# Editing a minibinder against a hemerythrin-like protein

The target is a hemerythrin-like domain-containing protein from Paraburkholderia, possibly a single domain of it. Its binding site is mostly helical, with a mix of nonpolar and charged side chains.

Target sequence: MQTPSARSAVQVIMREHQQLAVVIAGMQHFVELLGDGVKTPGLMVFRAMLYYIREYPERIHHPKEDQYLFARLWHRTHELDKVIAELEAQHVEGERRIQNIEHALTRYELAGESAFPQLRSMVNEYAAFYRNHRRLEEEIVLPAARRLLTTEDWIELDDAFGANRDPFEGAKLDEDFQRLFSLIVQTIPDAQA

Starting binder, 63 residues with two helices: MKKLTKKELKEQLEVLEMYLDLLSKRMKRNGDNSEESKKEKEMVKESYAKLKKEYEELEKKAQ

A model of the two together, with the target as the first chain:
């Protein structure tokens, strides 16, 4: 039985999934506050959330999943071919959904309240879309990877996801996006209920 | 529109500073001179200037 080193690549993948989920929840919270007439972060902070998603999960994280995680599983089994194809299609569909939210935000800025229901609907639909996407990866793909990938596969994945990097030699781009994420989270109202 | 506190303005200014920095770095790295990217950069700059002015007015009132 293979006991992979899940601490590295899996930890990075799970952390990045959680970070995206937090930003999406922030977008949902933003549109709920806007709809209730309650204090919100400014609309440009919402655009920063969309920028984060476009430039890090979509541009950096998803290609690593496609090129490494899914590709290595394809070499080890064909029982997941339909699920992998669906997840790859969802990566492309997610980009379209973010573009549409950007356009809906612009329409809201120009037309005001009449355009708000569409903006809110698209944000909530994207949140549901991502929950399902995340569930498929974490409940089907990652368990299969733990069972089927070899030690050498995990070494390759650890390298691709940056899990083996010396923290003092880490990529500046990743650090900048972690900083942006932290700053965005600070703008989300405190949930100290 | 809701009035933001000094703390909330500072937090949003920090987001916009990072957003502008990252956008500018990506445009330079990729040689991106598209009108779409230039418009996004100008929108962030304009929003930053507006919030910065509002923040500075609150600092004056606190003196």
């Amino acid at each position: 039985m293979q006991t992979p080193s899940a601490r590295s690549a899996v930890q990075v993948i799970m952390r990045e999934h959680q970070q995206l989920a937090v930003v999406i929840a922030g977008m949902q919270h933003f549109v709920e506050l806007l709809g209730d007439g309650v204090k919100t972060p400014g609309l440009m902070v919402f655009r920063a959330m969309l920028y984060y998603i476009r430039e890090y999960p979509e541009r950096i994280h998803h290609p690593k999943e496609d090129q490494y995680l899914f590709a290595r599983l394809w070499h080890r089994t064909h029982e997941l071919d339909k699920v992998i194809a669906e997840l790859e299609a969802q990566h492309v569909e997610g980009e379209r959904r973010i573009q549409n939210i950007e356009h809906a935000l612009t329409r809201y800025e120009l037309a005001g309240e009449s355009a708000f229901p569409q903006l809110r609907s698209m944000v909530n639909e994207y949140a549901a879309f991502y929950r399902n996407h995340r569930r498929l990866e974490e409940e089907i793909v990652l368990p299969a990877a733990r069972r089927l990938l070899t030690t050498e596969d995990w070494i390759e994945l650890d390298d691709a996801f940056g899990a083996n990097r010396d923290p003092f030699e880490g990529a500046k781009l990743d650090e900048d996006f972690q900083r942006l994420f932290s700053l965005i989270v600070q703008t989300i109202p405190d949930a100290q209920a | 529109m809701k009035k933001l506190t000094k703390k909330e303005l500072k937090e949003q200014l920090e987001v916009l500073e990072m957003y502008l920095d990252l956008l500018s770095k990506r445009m330079k790295r990729n040689g991106d001179n598209s009108e779409e990217s230039k418009k996004e950069k100008e929108m962030v700059k304009e929003s930053y200037a507006k919030l910065k002015k509002e923040y500075e007015e609150l600092e004056k009132k606190a003196q």

On the target, the site includes the K39–G42 loop and helical residues from M44 to R59 and from L173 to T187. All structures here are predicted, and every outcome is computed from them rather than measured. Each mutant carries edits to the working design, the best binder so far.

## K2N + K3G + L23V

Binder K2 and K3 only graze the target loop around K39, while L23 in helix 1 rests on target Y51 and makes a backbone hydrogen bond to it. The calculation favors this mutant, which becomes the working design.

V23 still meets target Y51, without the hydrogen bond in this model, and binder E40 now reaches that ring too. Removing two lysines may ease repulsion near target K39, or the smaller valine may let the helices settle closer.

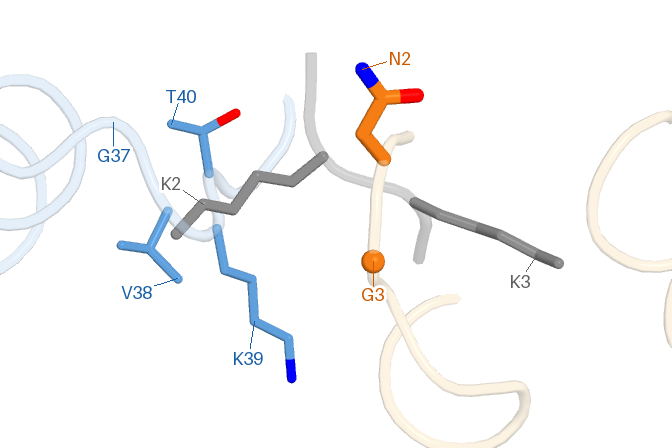
K2N and K3G beside target G37, V38, K39 and T40, with old side chains gray, new ones orange and target residues blue. In every panel, a dashed line is a polar contact in that particular model; some don't hold up in repeat predictions, and the text doesn't count them.

## S47A + K52R

In binder helix 2, S47 lies against target M44, and K52 has no lasting contact. The calculation is indifferent to the pair, so neither is kept. A47 still touches the methionine, suggesting that this contact does not need a hydroxyl.

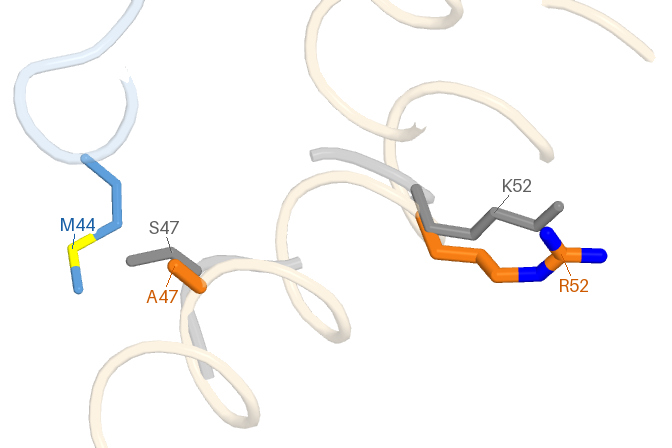
S47A and K52R, shown with target M44.

## E11Q + E14N + E57R

Binder E11 and E14, in helix 1, touch target Q186 and L183 respectively, while E57 is off the interface. This mutant is neither favored nor disfavored, and the working design stands.

Q11 adds a hydrogen bond to the backbone of target Q186, and N14 stays on L183, but binder Q12 loses contact with target P41. The gain and loss may cancel.

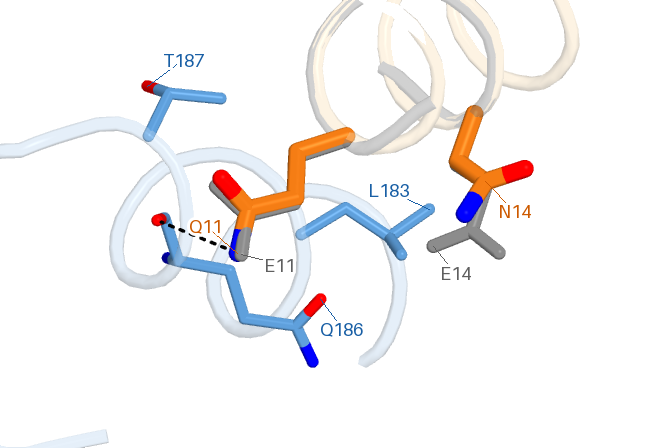
E11Q and E14N near target L183, Q186 and T187.

## N2E + V15Y + R29I

Binder V15 nestles against target L183 and I184, whereas N2 and R29 merely brush target K39 and L173. The calculation strongly disfavors the combination, and it is dropped.

The mutant cannot be placed reliably on the target, so its contacts are unknown. Tyrosine may be too large for the space valine fills, though the other edits could contribute.

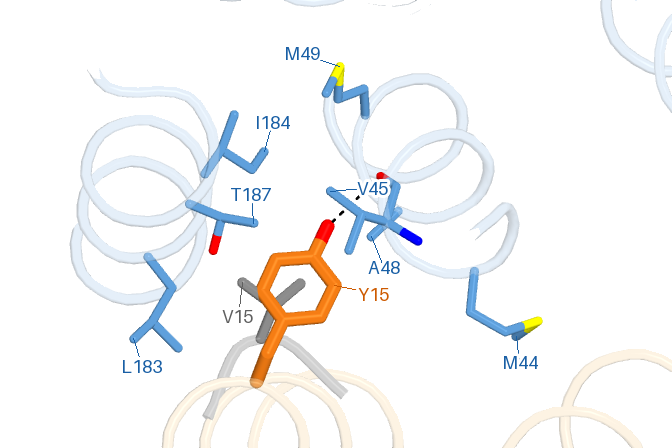
V15Y among target residues including M44, V45, A48, L183 and I184.

## Q12H + V44W + S47W

Binder Q12 contacts target P41 and V45 and hydrogen-bonds to the backbone of G42. Binder V44 and S47 both touch target M44. This mutant is heavily disfavored and is discarded.

No dependable model of the complex emerges. Two tryptophans could crowd the methionine, and histidine may fail to reproduce the hydrogen bond made by the more flexible glutamine.

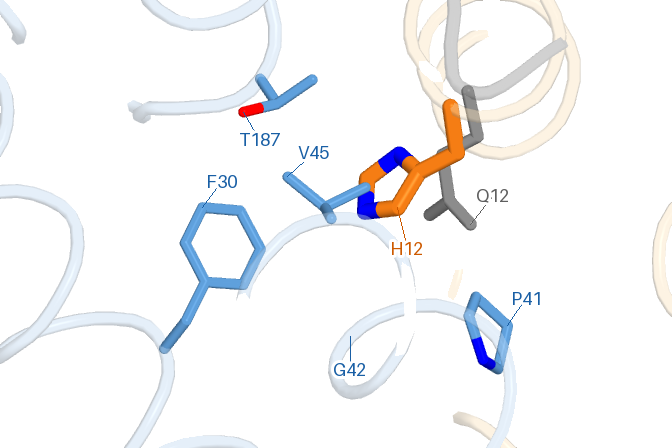
Q12H with target F30, P41, G42, V45 and T187.

## Q12D + V15A + Y19K

These edits run along helix 1, where binder Q12 meets the target loop, V15 meets target L183 and I184, and Y19 spans target M44, R47, A48 and Y51. Disfavored by a wide margin, the mutant is set aside.

Its position on the target is uncertain. Plausibly, alanine leaves a gap, while aspartate and lysine bring charges into partly buried positions where shedding water is costly.

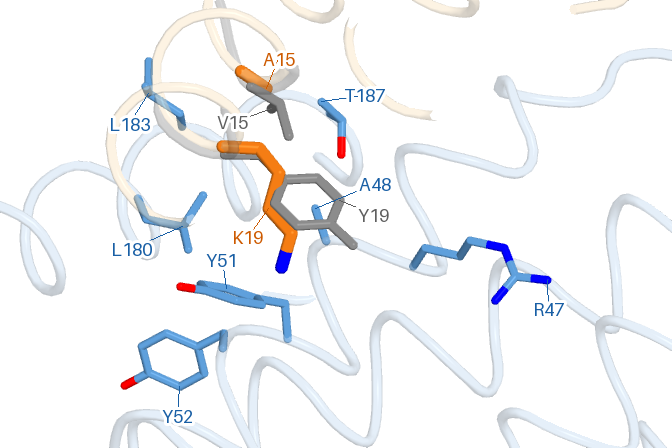
Y19K and V15A laid onto the working design's pose, near target residues including R47, A48, Y51 and L183.

## L4Y + E11Q

L4, in the binder's opening loop, leans on target K39, and E11 touches target Q186. The pair is favored by the calculation, and both edits enter the working design.

Y4 extends across target K39, T40 and P41 and hydrogen-bonds to the backbone of T40 and G42. Binder Q11 bonds to the backbone of target Q186. A broad ring with a hydroxyl seems well suited to a loop with exposed peptide groups. E11Q appeared earlier in a neutral mutant, which hints at a role for the tyrosine, but neither edit is tested alone.

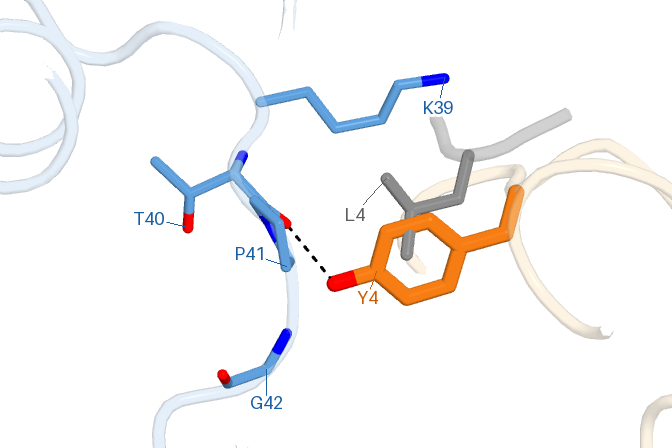
L4Y beside target K39, T40, P41 and G42.

## S24I + S47A + K50A

Of these binder positions, only S47 consistently touches the target, at M44. The calculation shows no preference, and the edits are left behind. A47 preserves that contact, while I24 and A50 find no partner, so their nonpolar surface probably goes unused.

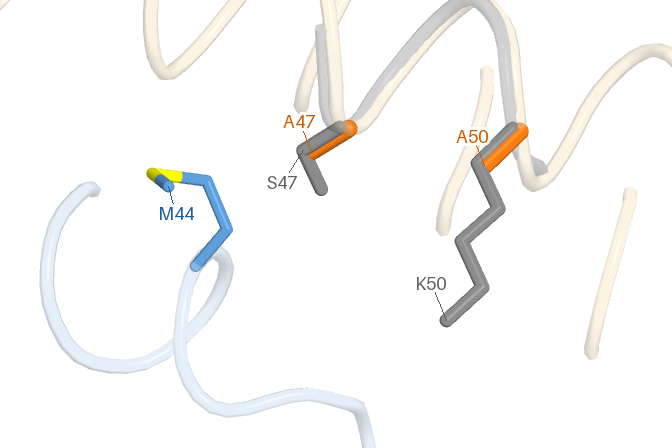
S47A and K50A, shown with target M44.

## M1S + E14N

Binder M1 has no stable partner, and E14 sits against target L183. The computed outcome is level, leaving the working design in place. S1 stays free and N14 keeps the leucine contact, which apparently does not depend on a negative charge.

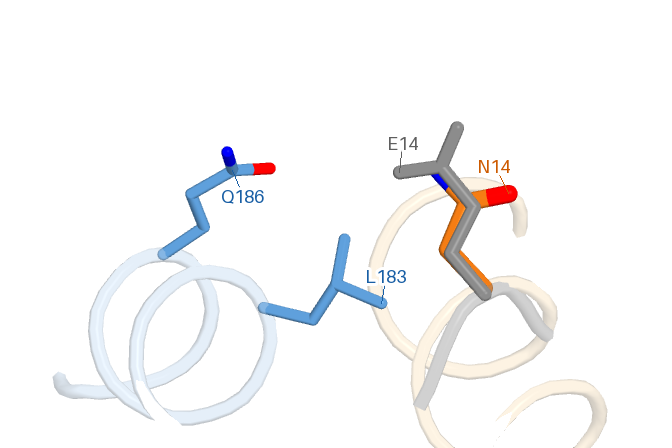
E14N beside target L183 and Q186.

## E14N + S47A + Q63N

Binder E14 and S47 touch target L183 and M44 respectively, while the terminal Q63 is unengaged. The calculation favors neither version, so nothing carries forward. N14 and A47 retain the same partners, which may be why so little changes.

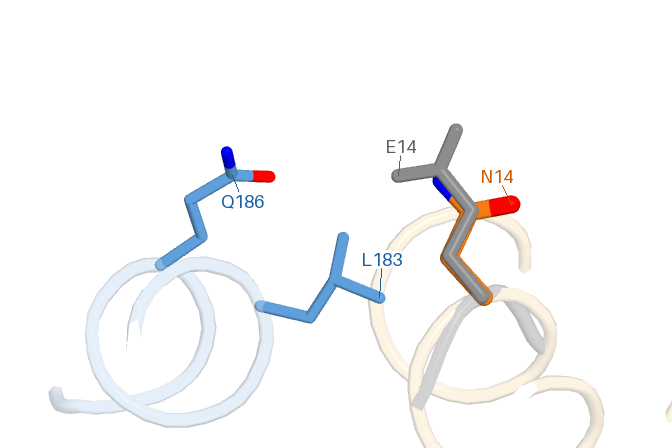
Target L183 and Q186 around the E14N edit.

## M1S + E57R + A62L

All three residues lie toward the binder's ends, without persistent target contacts. The result is a near tie, and the mutant is not adopted. The replacements also stay off the target, so the charge reversal and larger nonpolar side chain presumably have nothing to engage.

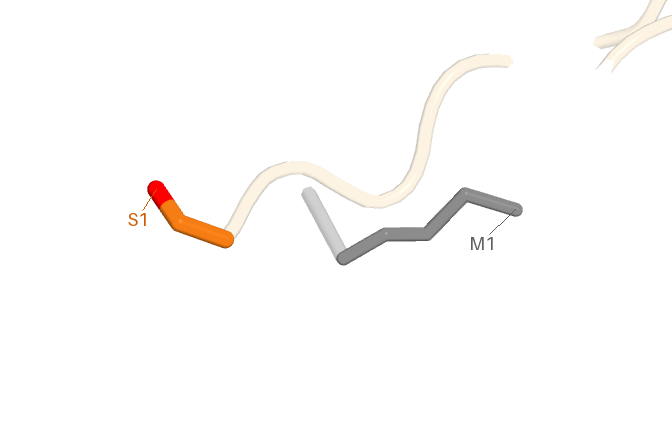
M1S, with no target residue near enough to draw.

## L16P + Y19F

In the middle of helix 1, binder L16 touches target M44, and Y19 lies across target M44, R47, A48 and Y51. The calculation sharply disfavors this mutant, and it is rejected.

The prediction yields no trustworthy arrangement. Proline lacks the backbone NH that a helix uses for hydrogen bonding and could distort the binding face. The loss of tyrosine's hydroxyl cannot be judged separately.

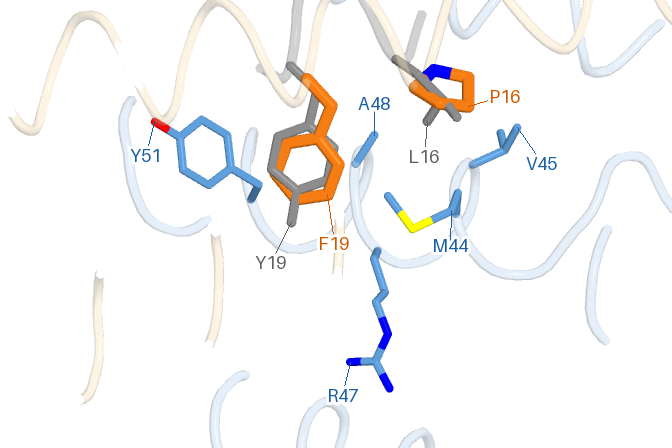
Y19F and L16P with target M44, V45, R47, A48 and Y51.

## S47A + E56D + K60R

Along binder helix 2, S47 meets target M44, while E56 and K60 lie outside the interface. Neither favored nor disfavored, this mutant is passed over. A47 holds the methionine contact, and the other edits conserve charge away from the target, likely leaving the interface much as it was.

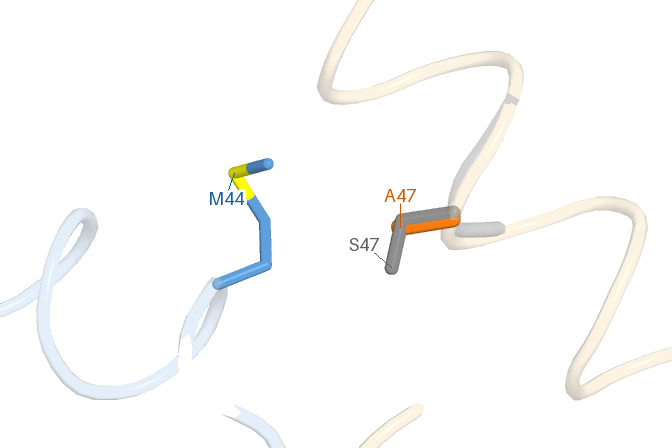
S47A next to target M44.

## E14N + K61E

Binder E14 borders target L183, and K61 makes no regular contact. The calculation finds little difference, so the working design stays. N14 remains against the leucine, and the reversed charge at binder position 61 is probably too remote to matter.

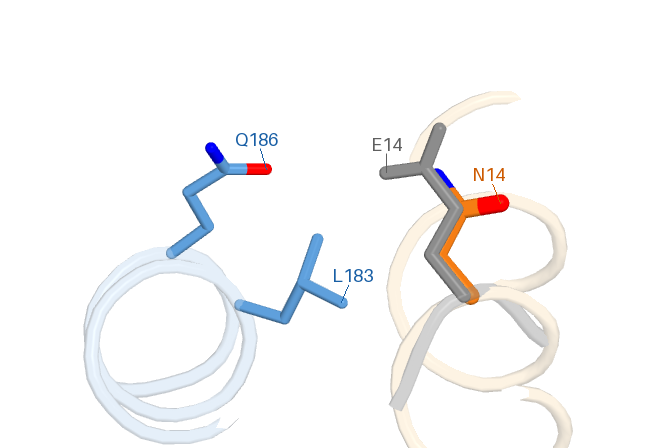
E14N, drawn with target L183 and Q186.

## Y19V + E40Q

Binder Y19 covers target M44, R47, A48 and Y51, while binder E40 touches Y51 and forms a salt bridge with target R54. The pair is disfavored by the calculation and is not kept.

V19 reaches only target A48 and Y51. Q40 stays on Y51 but loses the salt bridge, and binder L22 loses its backbone hydrogen bond to Y51. Reduced packing and the missing charge pair are both plausible costs.

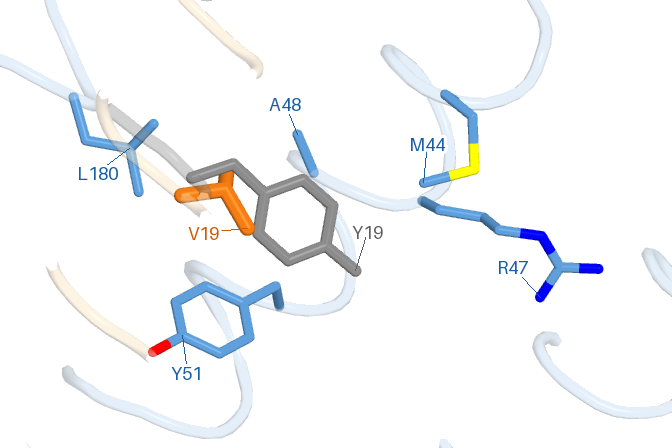
Y19V among target M44, R47, A48, Y51 and L180.

## N33Y + S37A + S47A

Binder N33, in the connecting loop, and S37, early in helix 2, have no steady partners, while S47 adjoins target M44. The calculation rates the mutant about even, and it is not carried forward.

Y33 and A37 remain unengaged, and A47 keeps its contact. Binder R29 now settles against target L173, apparently adding too little to shift the outcome.

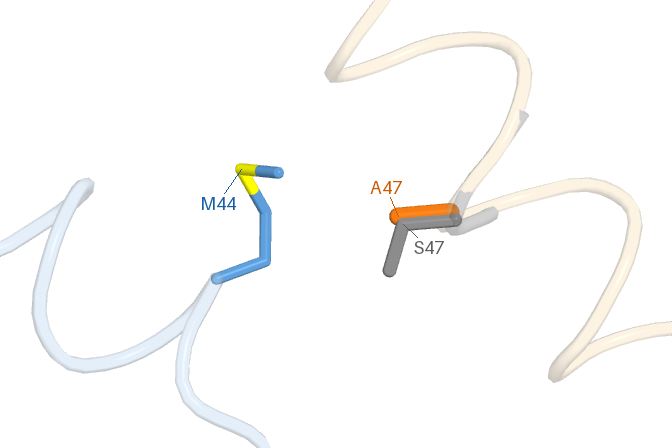
Target M44 beside the S47A edit.

## E14N + K61E + Q63N

Binder E14 contacts target L183, whereas K61 and Q63 sit clear of the site. No preference emerges from the calculation, and the working design is retained. N14 again meets the leucine, and the tail still does not engage, consistent with its having little role at the interface.

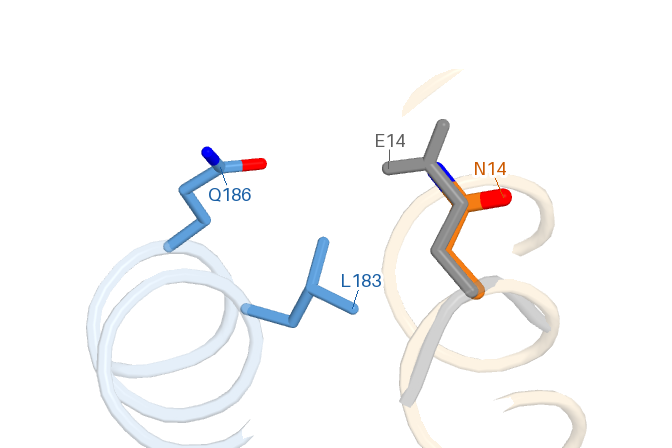
E14N near target L183 and Q186.

## The design with K2N + K3G + L4Y + E11Q + L23V

The best design overall is: MNGYTKKELKQQLEVLEMYLDLVSKRMKRNGDNSEESKKEKEMVKESYAKLKKEYEELEKKAQ

The calculation strongly favors it over the start, and its interface is predicted with confidence. In this model, binder G3 and V23 make backbone hydrogen bonds to target K39 and Y51 respectively.

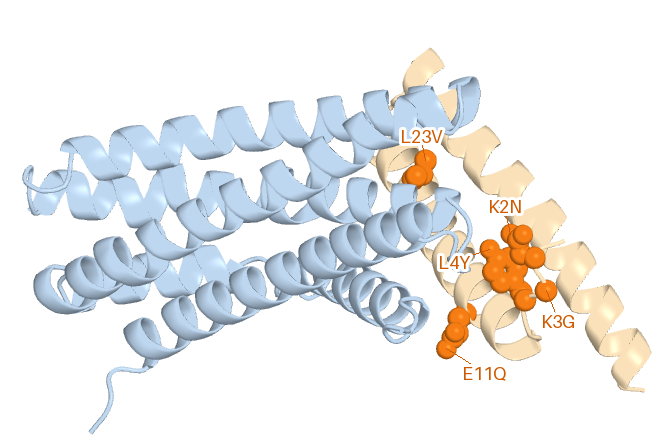
The whole final complex, with the target pale blue, the binder pale orange and side chains that differ from the start as orange spheres.

## What this target wants from a binder

The predictions favor an unbroken first helix with a largely nonpolar face. Binder V15, M18 and L22 cover the target helix around L180 and L183, while L16, Y19 and V23 meet the target surface from M44 to Y51. The favored designs have compact side chains at binder positions 15 and 23 and an aromatic one at 19. M18 and L22 are never varied, so their role rests on modelled contacts alone.

Around this core, the predictions favor hydrogen bonds to the target backbone from binder Y4, Q11 and Q12, along with uncharged residues at positions 2 and 3. Binder E8, K25, R26 and E40 supply opposite charges to target K39, D176, E55 and R54 respectively. Asparagine at binder position 14, alanine at 47 and the tested edits near the C-terminus are tolerated without predicted gain.

The calculation disfavors mutants that put proline in helix 1, markedly resize binder V15, replace Q12 or Y19, crowd target M44 with tryptophans, or neutralize binder E40. Because these edits all come in combinations, each is a suspected liability rather than an isolated cause.